Side-chain changes in a minibinder against 4-hydroxybenzoyl-CoA thioesterase

The target is 4-hydroxybenzoyl-CoA thioesterase from Hyphomicrobiales.

Target sequence: MTHIEVSFGDCDPAGIAFYPNIFRWLDKAFHDWLRPRGGHAHLCVELDALGIGLIDAKAQFRRPIVDGDALVIGLTIKEWSRKTVTIEYEGRIGNALAFQAQEVRGLFKRENGDTFAAEITALKELVETIGEK

Starting binder sequence: GPFFEEDGAPGDLLSPPVRIDLPNGLSVVVRAWESGELIAHVTLEAQMEDFQELWDSIAEALTRAFAELEERLRQ

This is the structural model for those sequences.
Amino acid sequence: MTHIEVSFGDCDPAGIAFYPNIFRWLDKAFHDWLRPRGGHAHLCVELDALGIGLIDAKAQFRRPIVDGDALVIGLTIKEWSRKTVTIEYEGRIGNALAFQAQEVRGLFKRENGDTFAAEITALKELVETIGEK
Amino acid sequence: GPFFEEDGAPGDLLSPPVRIDLPNGLSVVVRAWESGELIAHVTLEAQMEDFQELWDSIAEALTRAFAELEERLRQ
Repeated sequence: MTHIEVSFGDCDPAGIAFYPNIFRWLDKAFHDWLRPRGGHAHLCVELDALGIGLIDAKAQFRRPIVDGDALVIGLTIKEWSRKTVTIEYEGRIGNALAFQAQEVRGLFKRENGDTFAAEITALKELVETIGEK
Repeated sequence: GPFFEEDGAPGDLLSPPVRIDLPNGLSVVVRAWESGELIAHVTLEAQMEDFQELWDSIAEALTRAFAELEERLRQ
């Protein structure tokens, strides 16, 4: 779970949270989930990878988020595919659903100057092994 | 087609979608339906060189798209 205390700096002048911040908060939620599972920097060194990067993201906004809200973001792994992981997010303020979102991420490597999406099995195994501890 | 609506929209759009395309392969589309749904879709072709610059570009594109959508809805 990722906890965001929404401040006026996150909002437009009317006190409504600026929608691009939601995508930045999704990225924070992913890395909060990843940190006890090795963390981005360590995993990239271990896998000889550039990064666990974004391929696609979408968000459905159910209600405005405002200054002073206590936002809680939940993360669920929906699916591991051959080259991708699909991640679902729910943002709640109390019991109220503020947004739903989905990201598709890949494991990016570089070989001979070319960046490519690698098979993701080694990442899956590492995060599952470390996460069991 | 829109990510969340494979079977078609649950109603009519409140305005035409706003689409912003950037040279780095980033695109955003924002839609508002009469049903009250507001959906933003961000797509990136695999160019993951600087995560900070990526998020700044996403924020800029979404800012422009939502501002344009909001203007359309006030007309």

Every structure and binding outcome here is a prediction drawn from a computed model of the interface, and none has been measured.

The first round changes leucine 62 to methionine in the binder's helix, and the predicted effect is to reduce binding relative to the starting design. Leu62 rests against the target's Pro20 and Phe23, whereas the variant cannot be placed reliably on the target. A compact, branched side chain may suit these rings better than a longer, more flexible one. The starting sequence remains the working design.

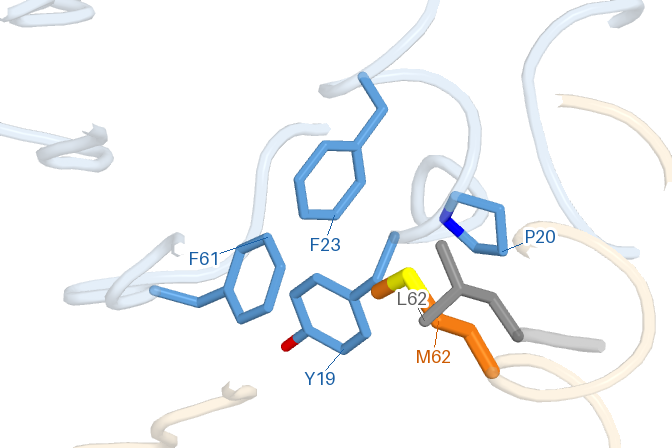
Leucine 62 to methionine, with the old side chain in gray, the new one in orange, and target residues Tyr19, Pro20, Phe23 and Phe61 in blue. Only one of the repeated predictions is pictured each time, with dashes for its possible hydrogen bonds; only those that persist from model to model count as bonds in the text.

The second round changes histidine 41 to tyrosine in the binder's third strand. Calculations indicate that this disfavors complex formation. His41 donates or accepts a hydrogen bond with the target's Asp56 and lies against its Lys58. With tyrosine, no dependable model of the complex emerges, possibly because the larger ring fits poorly between these charged neighbors. Histidine stays.

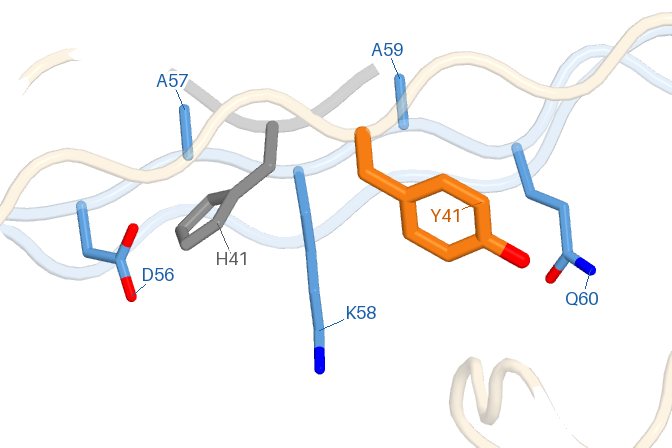
Histidine 41 to tyrosine, beside the target strand from Asp56 to Gln60.

If the binder is changed from alanine 46 to leucine, in a loop, it is expected to bind less strongly. Ala46 has no lasting contact with the target, and the variant's placement is uncertain, so the contacts do not explain the loss. The change is dropped.

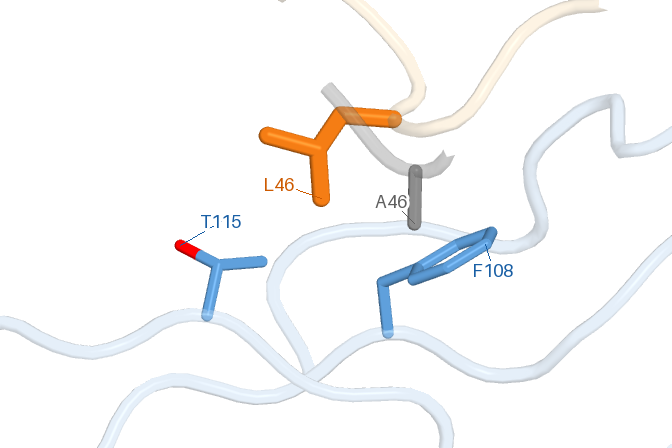
Alanine 46 to leucine, with target residues Phe108 and Thr115.

Changing valine 42 to asparagine, in the third strand, reduces predicted binding. Val42 touches the target's Phe23 while its backbone hydrogen-bonds to that of the target's Ala57. The variant has no well-defined bound arrangement. Asparagine is polar and a poorer strand former than valine, so it plausibly weakens both the nonpolar contact and the backbone pairing. Valine is retained.

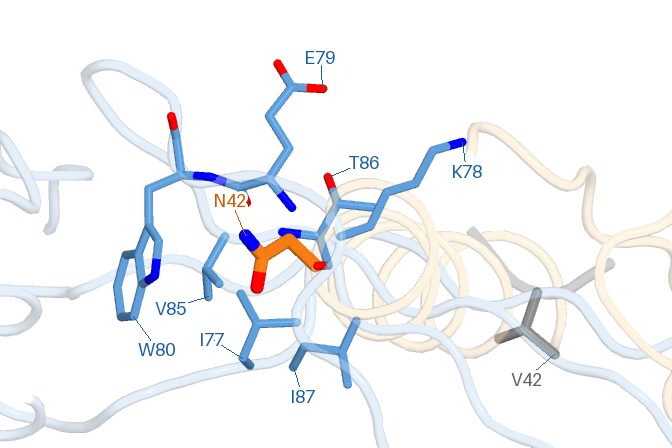
Valine 42 to asparagine, with the variant laid onto the working design's pose and target residues Ile77 to Trp80 and Val85 to Ile87 drawn.

The fifth round changes leucine 38 to isoleucine in the same strand, and the calculations indicate that it favors complex formation. Leu38 contacts the target's Tyr19 and Phe61 and pairs with the backbone of Phe61. Ile38 keeps both interactions with Phe61 but leaves Tyr19. Elsewhere, binder Glu37 gains a salt bridge to target Arg62, binder His41 settles against target Asp56, and binder Ala59 meets target Pro20. Isoleucine branches at its beta carbon, which favors an extended backbone and may seat the whole strand better. Ile38 enters the working design.

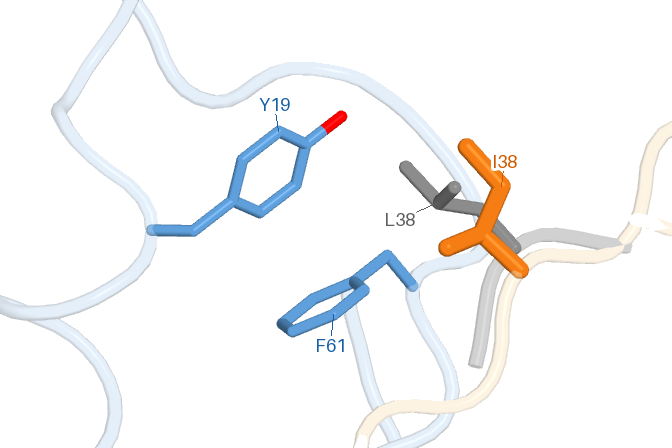
Leucine 38 to isoleucine, with target residues Tyr19 and Phe61.

With a change of leucine 62 to phenylalanine, the binder is predicted to hold the target less strongly. Leucine's contacts with the target's Pro20 and Phe23 give way to a complex that cannot be modelled with confidence. Together with the methionine result, this suggests little room for a longer or bulkier group. Leucine stays.

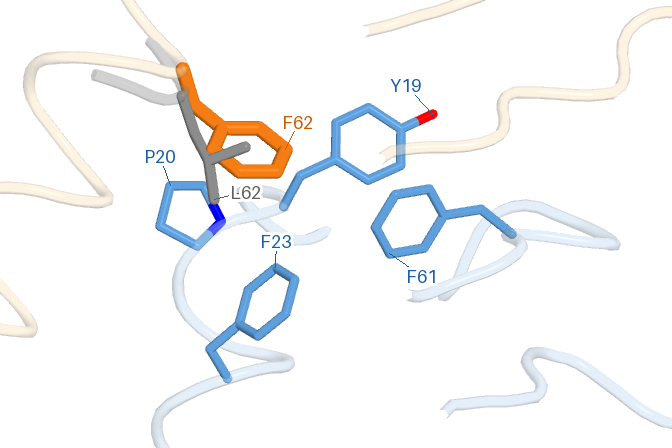
Leucine 62 to phenylalanine, with target residues Tyr19, Pro20, Phe23 and Phe61.

The seventh round changes glutamate 37 to tryptophan in the third strand, which does essentially nothing to predicted binding. Glu37 forms a hydrogen bond with the target's Gln60 and a salt bridge with its Arg62. Trp37 lies against both residues instead, and its broad ring may make up for the lost polar interactions. The working design keeps glutamate.

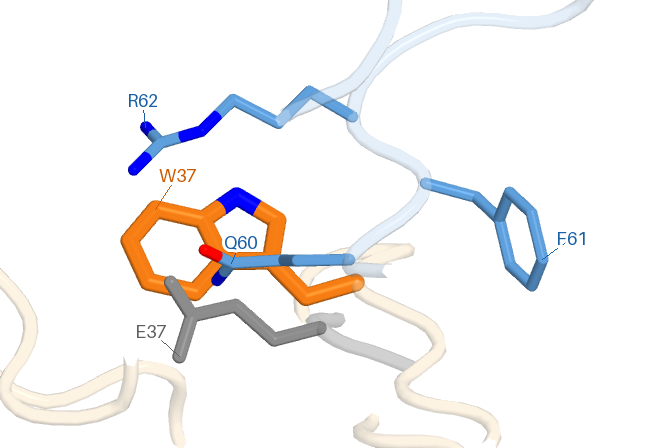
Glutamate 37 to tryptophan, with target residues Gln60, Phe61 and Arg62.

Further along the strand, isoleucine 39 to asparagine is calculated to be neutral toward complex formation. Both side chains touch the target's Gln60, and asparagine adds a hydrogen bond to it. The backbone of binder Ile38 also bonds to Gln60, and binder Thr63 reaches target Phe18, but binder Glu37 loses its own bond to Gln60. The gains and the loss appear to cancel, and the change is not carried forward.

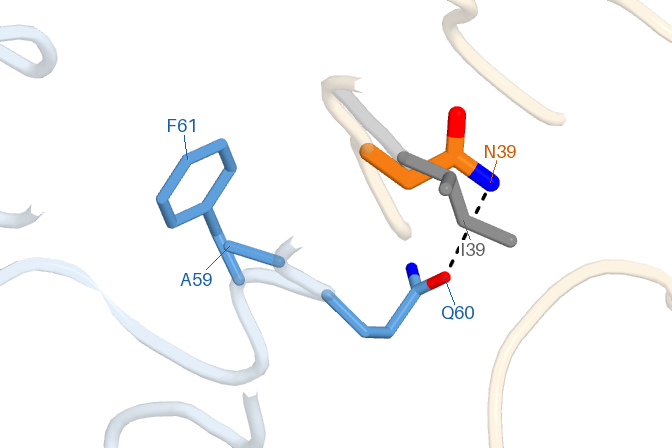
Isoleucine 39 to asparagine, with target residues Ala59, Gln60 and Phe61.

If the strand is changed from alanine 40 to isoleucine, the binder is expected to bind far more strongly. Ala40 contacts the target's Phe23 and Phe61 and pairs with the backbone of the target's Ala59. Ile40 preserves all of this and extends to the target's Tyr19, which binder Ile38 and Leu62 now touch as well. The likely reason is that alanine's methyl group leaves space among these aromatic rings, and isoleucine fills it with a nonpolar side chain well suited to a strand. Ile40 joins the working design.

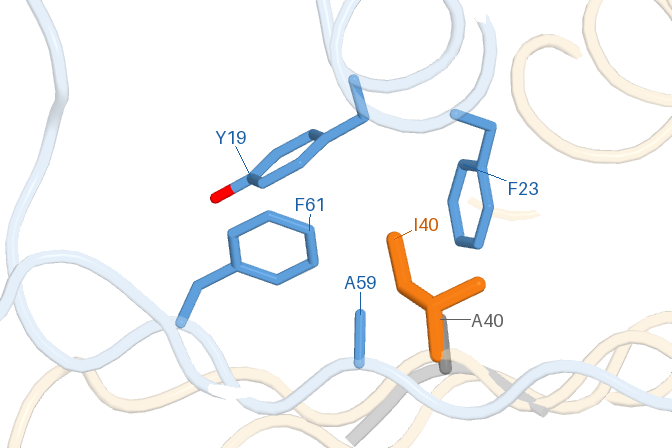
Alanine 40 to isoleucine, with target residues Tyr19, Phe23, Ala59 and Phe61.

The tenth round changes valine 42 to lysine, and its computed effect is to reduce binding greatly. Valine offers a nonpolar surface to the target's Phe23 and a backbone bond to its Ala57, while the lysine variant finds no convincing position on the target. Burying a charge here is probably costly, and the asparagine result also points to a need for a nonpolar group. Valine stays.

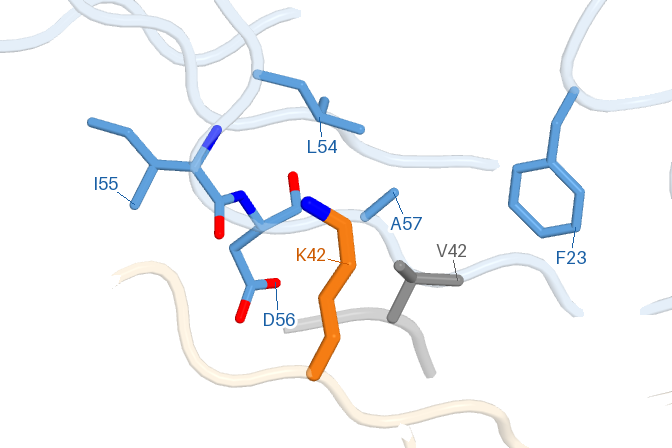
Valine 42 to lysine, with the variant laid onto the working design's pose beside target residues Phe23 and Leu54 to Ala57.

In the binder's helix, isoleucine 58 to tyrosine is calculated to disfavor complex formation strongly. Ile58 leans on the target's Phe23, and with tyrosine the bound geometry becomes uncertain. The large ring and its hydroxyl may crowd a site already shared with binder Ile40, Val42 and Leu62. The change is set aside.

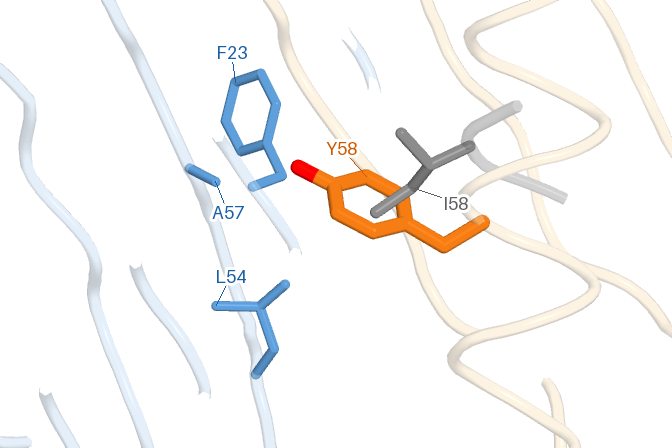
Isoleucine 58 to tyrosine, with target residues Phe23, Leu54 and Ala57.

If the same helix is changed from phenylalanine 66 to isoleucine, the binder is predicted to bind less strongly. Both residues touch the target's Tyr19, so the pattern of contacts does not account for the difference. An aromatic ring may simply cover the tyrosine better. Phenylalanine is retained.

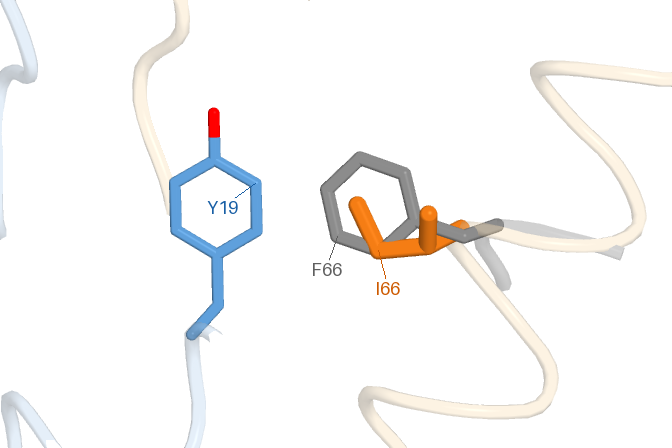
Phenylalanine 66 to isoleucine, with target residue Tyr19.

The thirteenth round changes isoleucine 39 to threonine, and the predicted effect is to improve binding. Threonine lies against the target's Gln60, as isoleucine does. Binder Phe4 shifts from target Lys58 to Gln60, and binder Thr43 loses its hydrogen bond to target Asp56. These shifts offer no clear explanation. Threonine may suit the position because it is both beta-branched, for the strand, and polar, for the neighboring glutamine, whereas isoleucine and asparagine each have only one of these properties. Thr39 is carried forward.

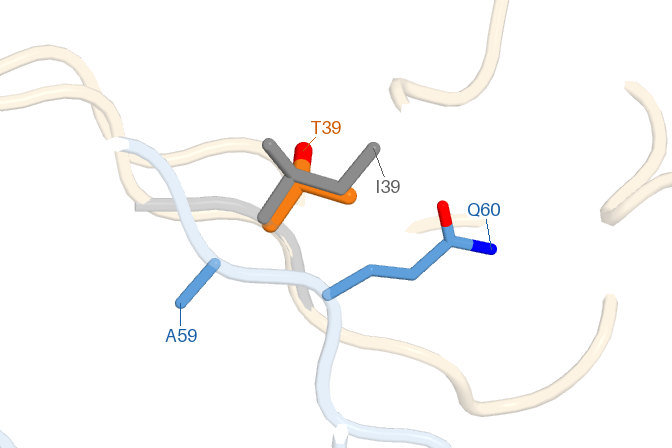
Isoleucine 39 to threonine, with target residues Ala59 and Gln60.

The next round changes glutamine 47 to phenylalanine, in the loop between the binder's third strand and its helix. Calculations indicate that this favors complex formation. Gln47 touches only the target's Phe108, while Phe47 also reaches its Leu50, Gly53 and Thr115. A contact between the binder's Leu54 and the target's Leu54 disappears, but covering this largely nonpolar patch with a ring seems to outweigh that loss. Phe47 becomes part of the working design.

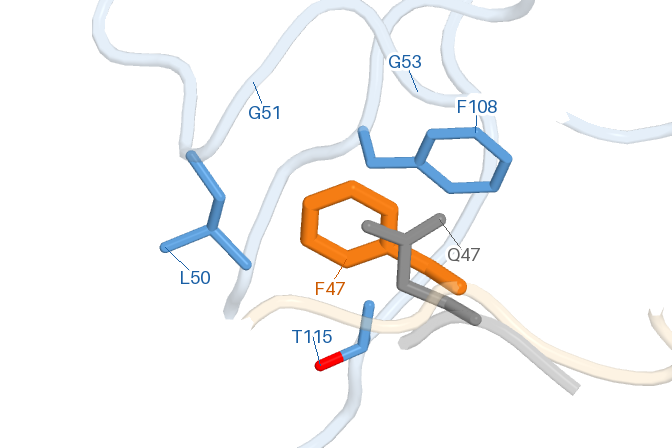
Glutamine 47 to phenylalanine, with target residues Leu50, Gly51, Gly53, Phe108 and Thr115.

With a change of alanine 46 to arginine, the binder is expected to bind about as strongly as before. Neither side chain engages the target consistently. Since arginine is tolerated, size alone is unlikely to explain the earlier result with leucine, although the working design has changed in between. Alanine stays.

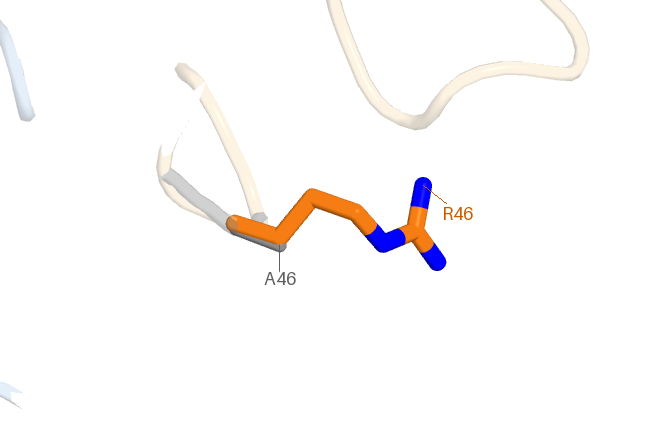
Alanine 46 to arginine, with no target residue near enough to be drawn.

The sixteenth round changes leucine 62 to serine, which does essentially nothing to modelled binding. Leu62 now contacts the target's Tyr19, Pro20 and Phe23, of which serine keeps only Pro20. Other helix contacts rearrange: binder Trp55 leaves target Phe23 and Asp27 for Pro20, binder Ala59 leaves that proline, and binder Phe51 and Leu54 meet target Arg24 and Leu54, respectively. The helix can apparently adjust to a smaller residue more readily than to methionine or phenylalanine, though those belong to earlier designs that lack Ile40. Leucine is kept.

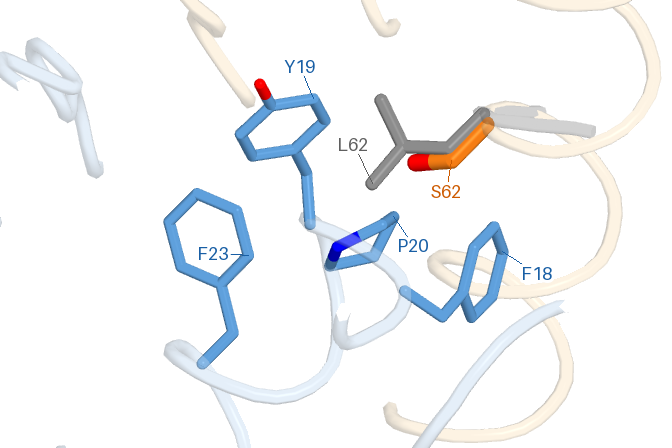
Leucine 62 to serine, with target residues Phe18, Tyr19, Pro20 and Phe23.

Back in the strand, isoleucine 38 to valine is calculated to be neutral toward complex formation. Valine keeps the contacts with the target's Tyr19 and Phe61 and the backbone bond to Phe61. This fits the inference that beta-branching matters more here than one extra carbon. Isoleucine remains.

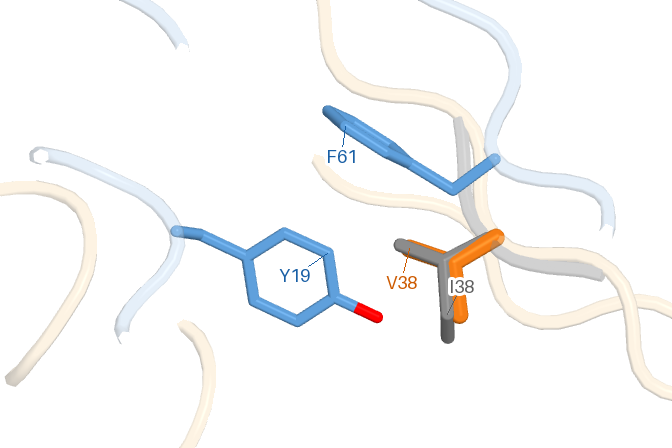
Isoleucine 38 to valine, with target residues Tyr19 and Phe61.

If the binder's amino-terminal loop is changed from phenylalanine 3 to isoleucine, predicted binding is about as strong. Phe3 rests on the target's Lys58 and Ala59, whereas Ile3 meets its Gln100, Ala101 and Gln102, and binder Phe4 takes up the contact with Lys58. The loop seems to have comparable ways of lying on the target's strands. The working design is unchanged.

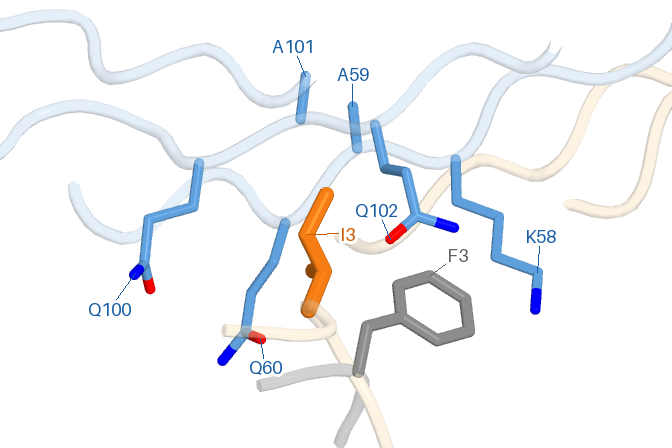
Phenylalanine 3 to isoleucine, with target residues Lys58 to Gln60 and Gln100 to Gln102.

The nineteenth round changes histidine 41 to arginine, with essentially no effect on predicted binding. Histidine's hydrogen bond to the target's Asp56 becomes a salt bridge, binder Thr43 regains its bond to that aspartate, and binder Phe3 reaches target Gln100. Arginine also lies against the target's Lys58, however, and repulsion between the positive charges may offset the gains. Histidine stays.

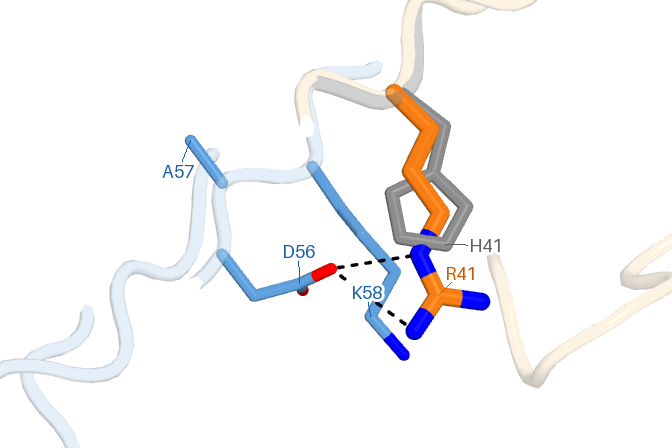
Histidine 41 to arginine, with target residues Asp56, Ala57 and Lys58.

The best design of the series combines leucine 38 to isoleucine, isoleucine 39 to threonine, alanine 40 to isoleucine and glutamine 47 to phenylalanine. It is predicted to bind far better than the starting design, and its interface is modelled with confidence.

Final binder sequence: GPFFEEDGAPGDLLSPPVRIDLPNGLSVVVRAWESGEITIHVTLEAFMEDFQELWDSIAEALTRAFAELEERLRQ

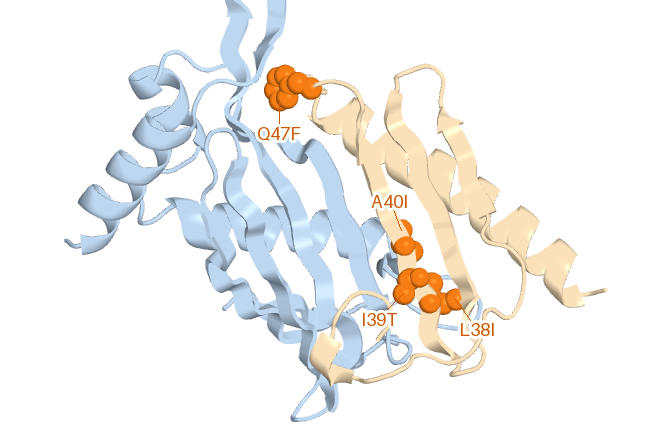
The whole final complex, with the target in pale blue, the binder in pale orange and the side chains that differ from the start as orange spheres.

Against this target, the predictions favor a binder strand whose residues 38, 40, 42 and 44 pair with the backbone of the target's Phe61, Ala59, Ala57 and Ile55. Binder positions 38, 40 and 42 face the target's aromatic cluster of Tyr19, Phe23 and Phe61 and do best with nonpolar, beta-branched side chains, with isoleucine at 40 giving the largest predicted gain. The alternating positions meet a polar surface. There the predictions favor threonine at 39, beside target Gln60, and histidine or arginine at 41, beside target Asp56, while 37 accepts glutamate or tryptophan.

Beyond the strand, the predictions favor phenylalanine at binder position 47, over the target's Leu50 and Phe108, and at 66, against its Tyr19. Compact side chains suit binder positions 58 and 62, near the target's Pro20 and Phe23. The changes to avoid in the binder are a polar or charged residue at 42, tyrosine at 41 or 58, methionine or phenylalanine at 62, leucine at 46 and isoleucine in place of the ring at 66. An added hydrogen bond or salt bridge on the strand's polar face does not by itself ensure better predicted binding, and the clearest gains accompany fuller coverage of the target's nonpolar surface.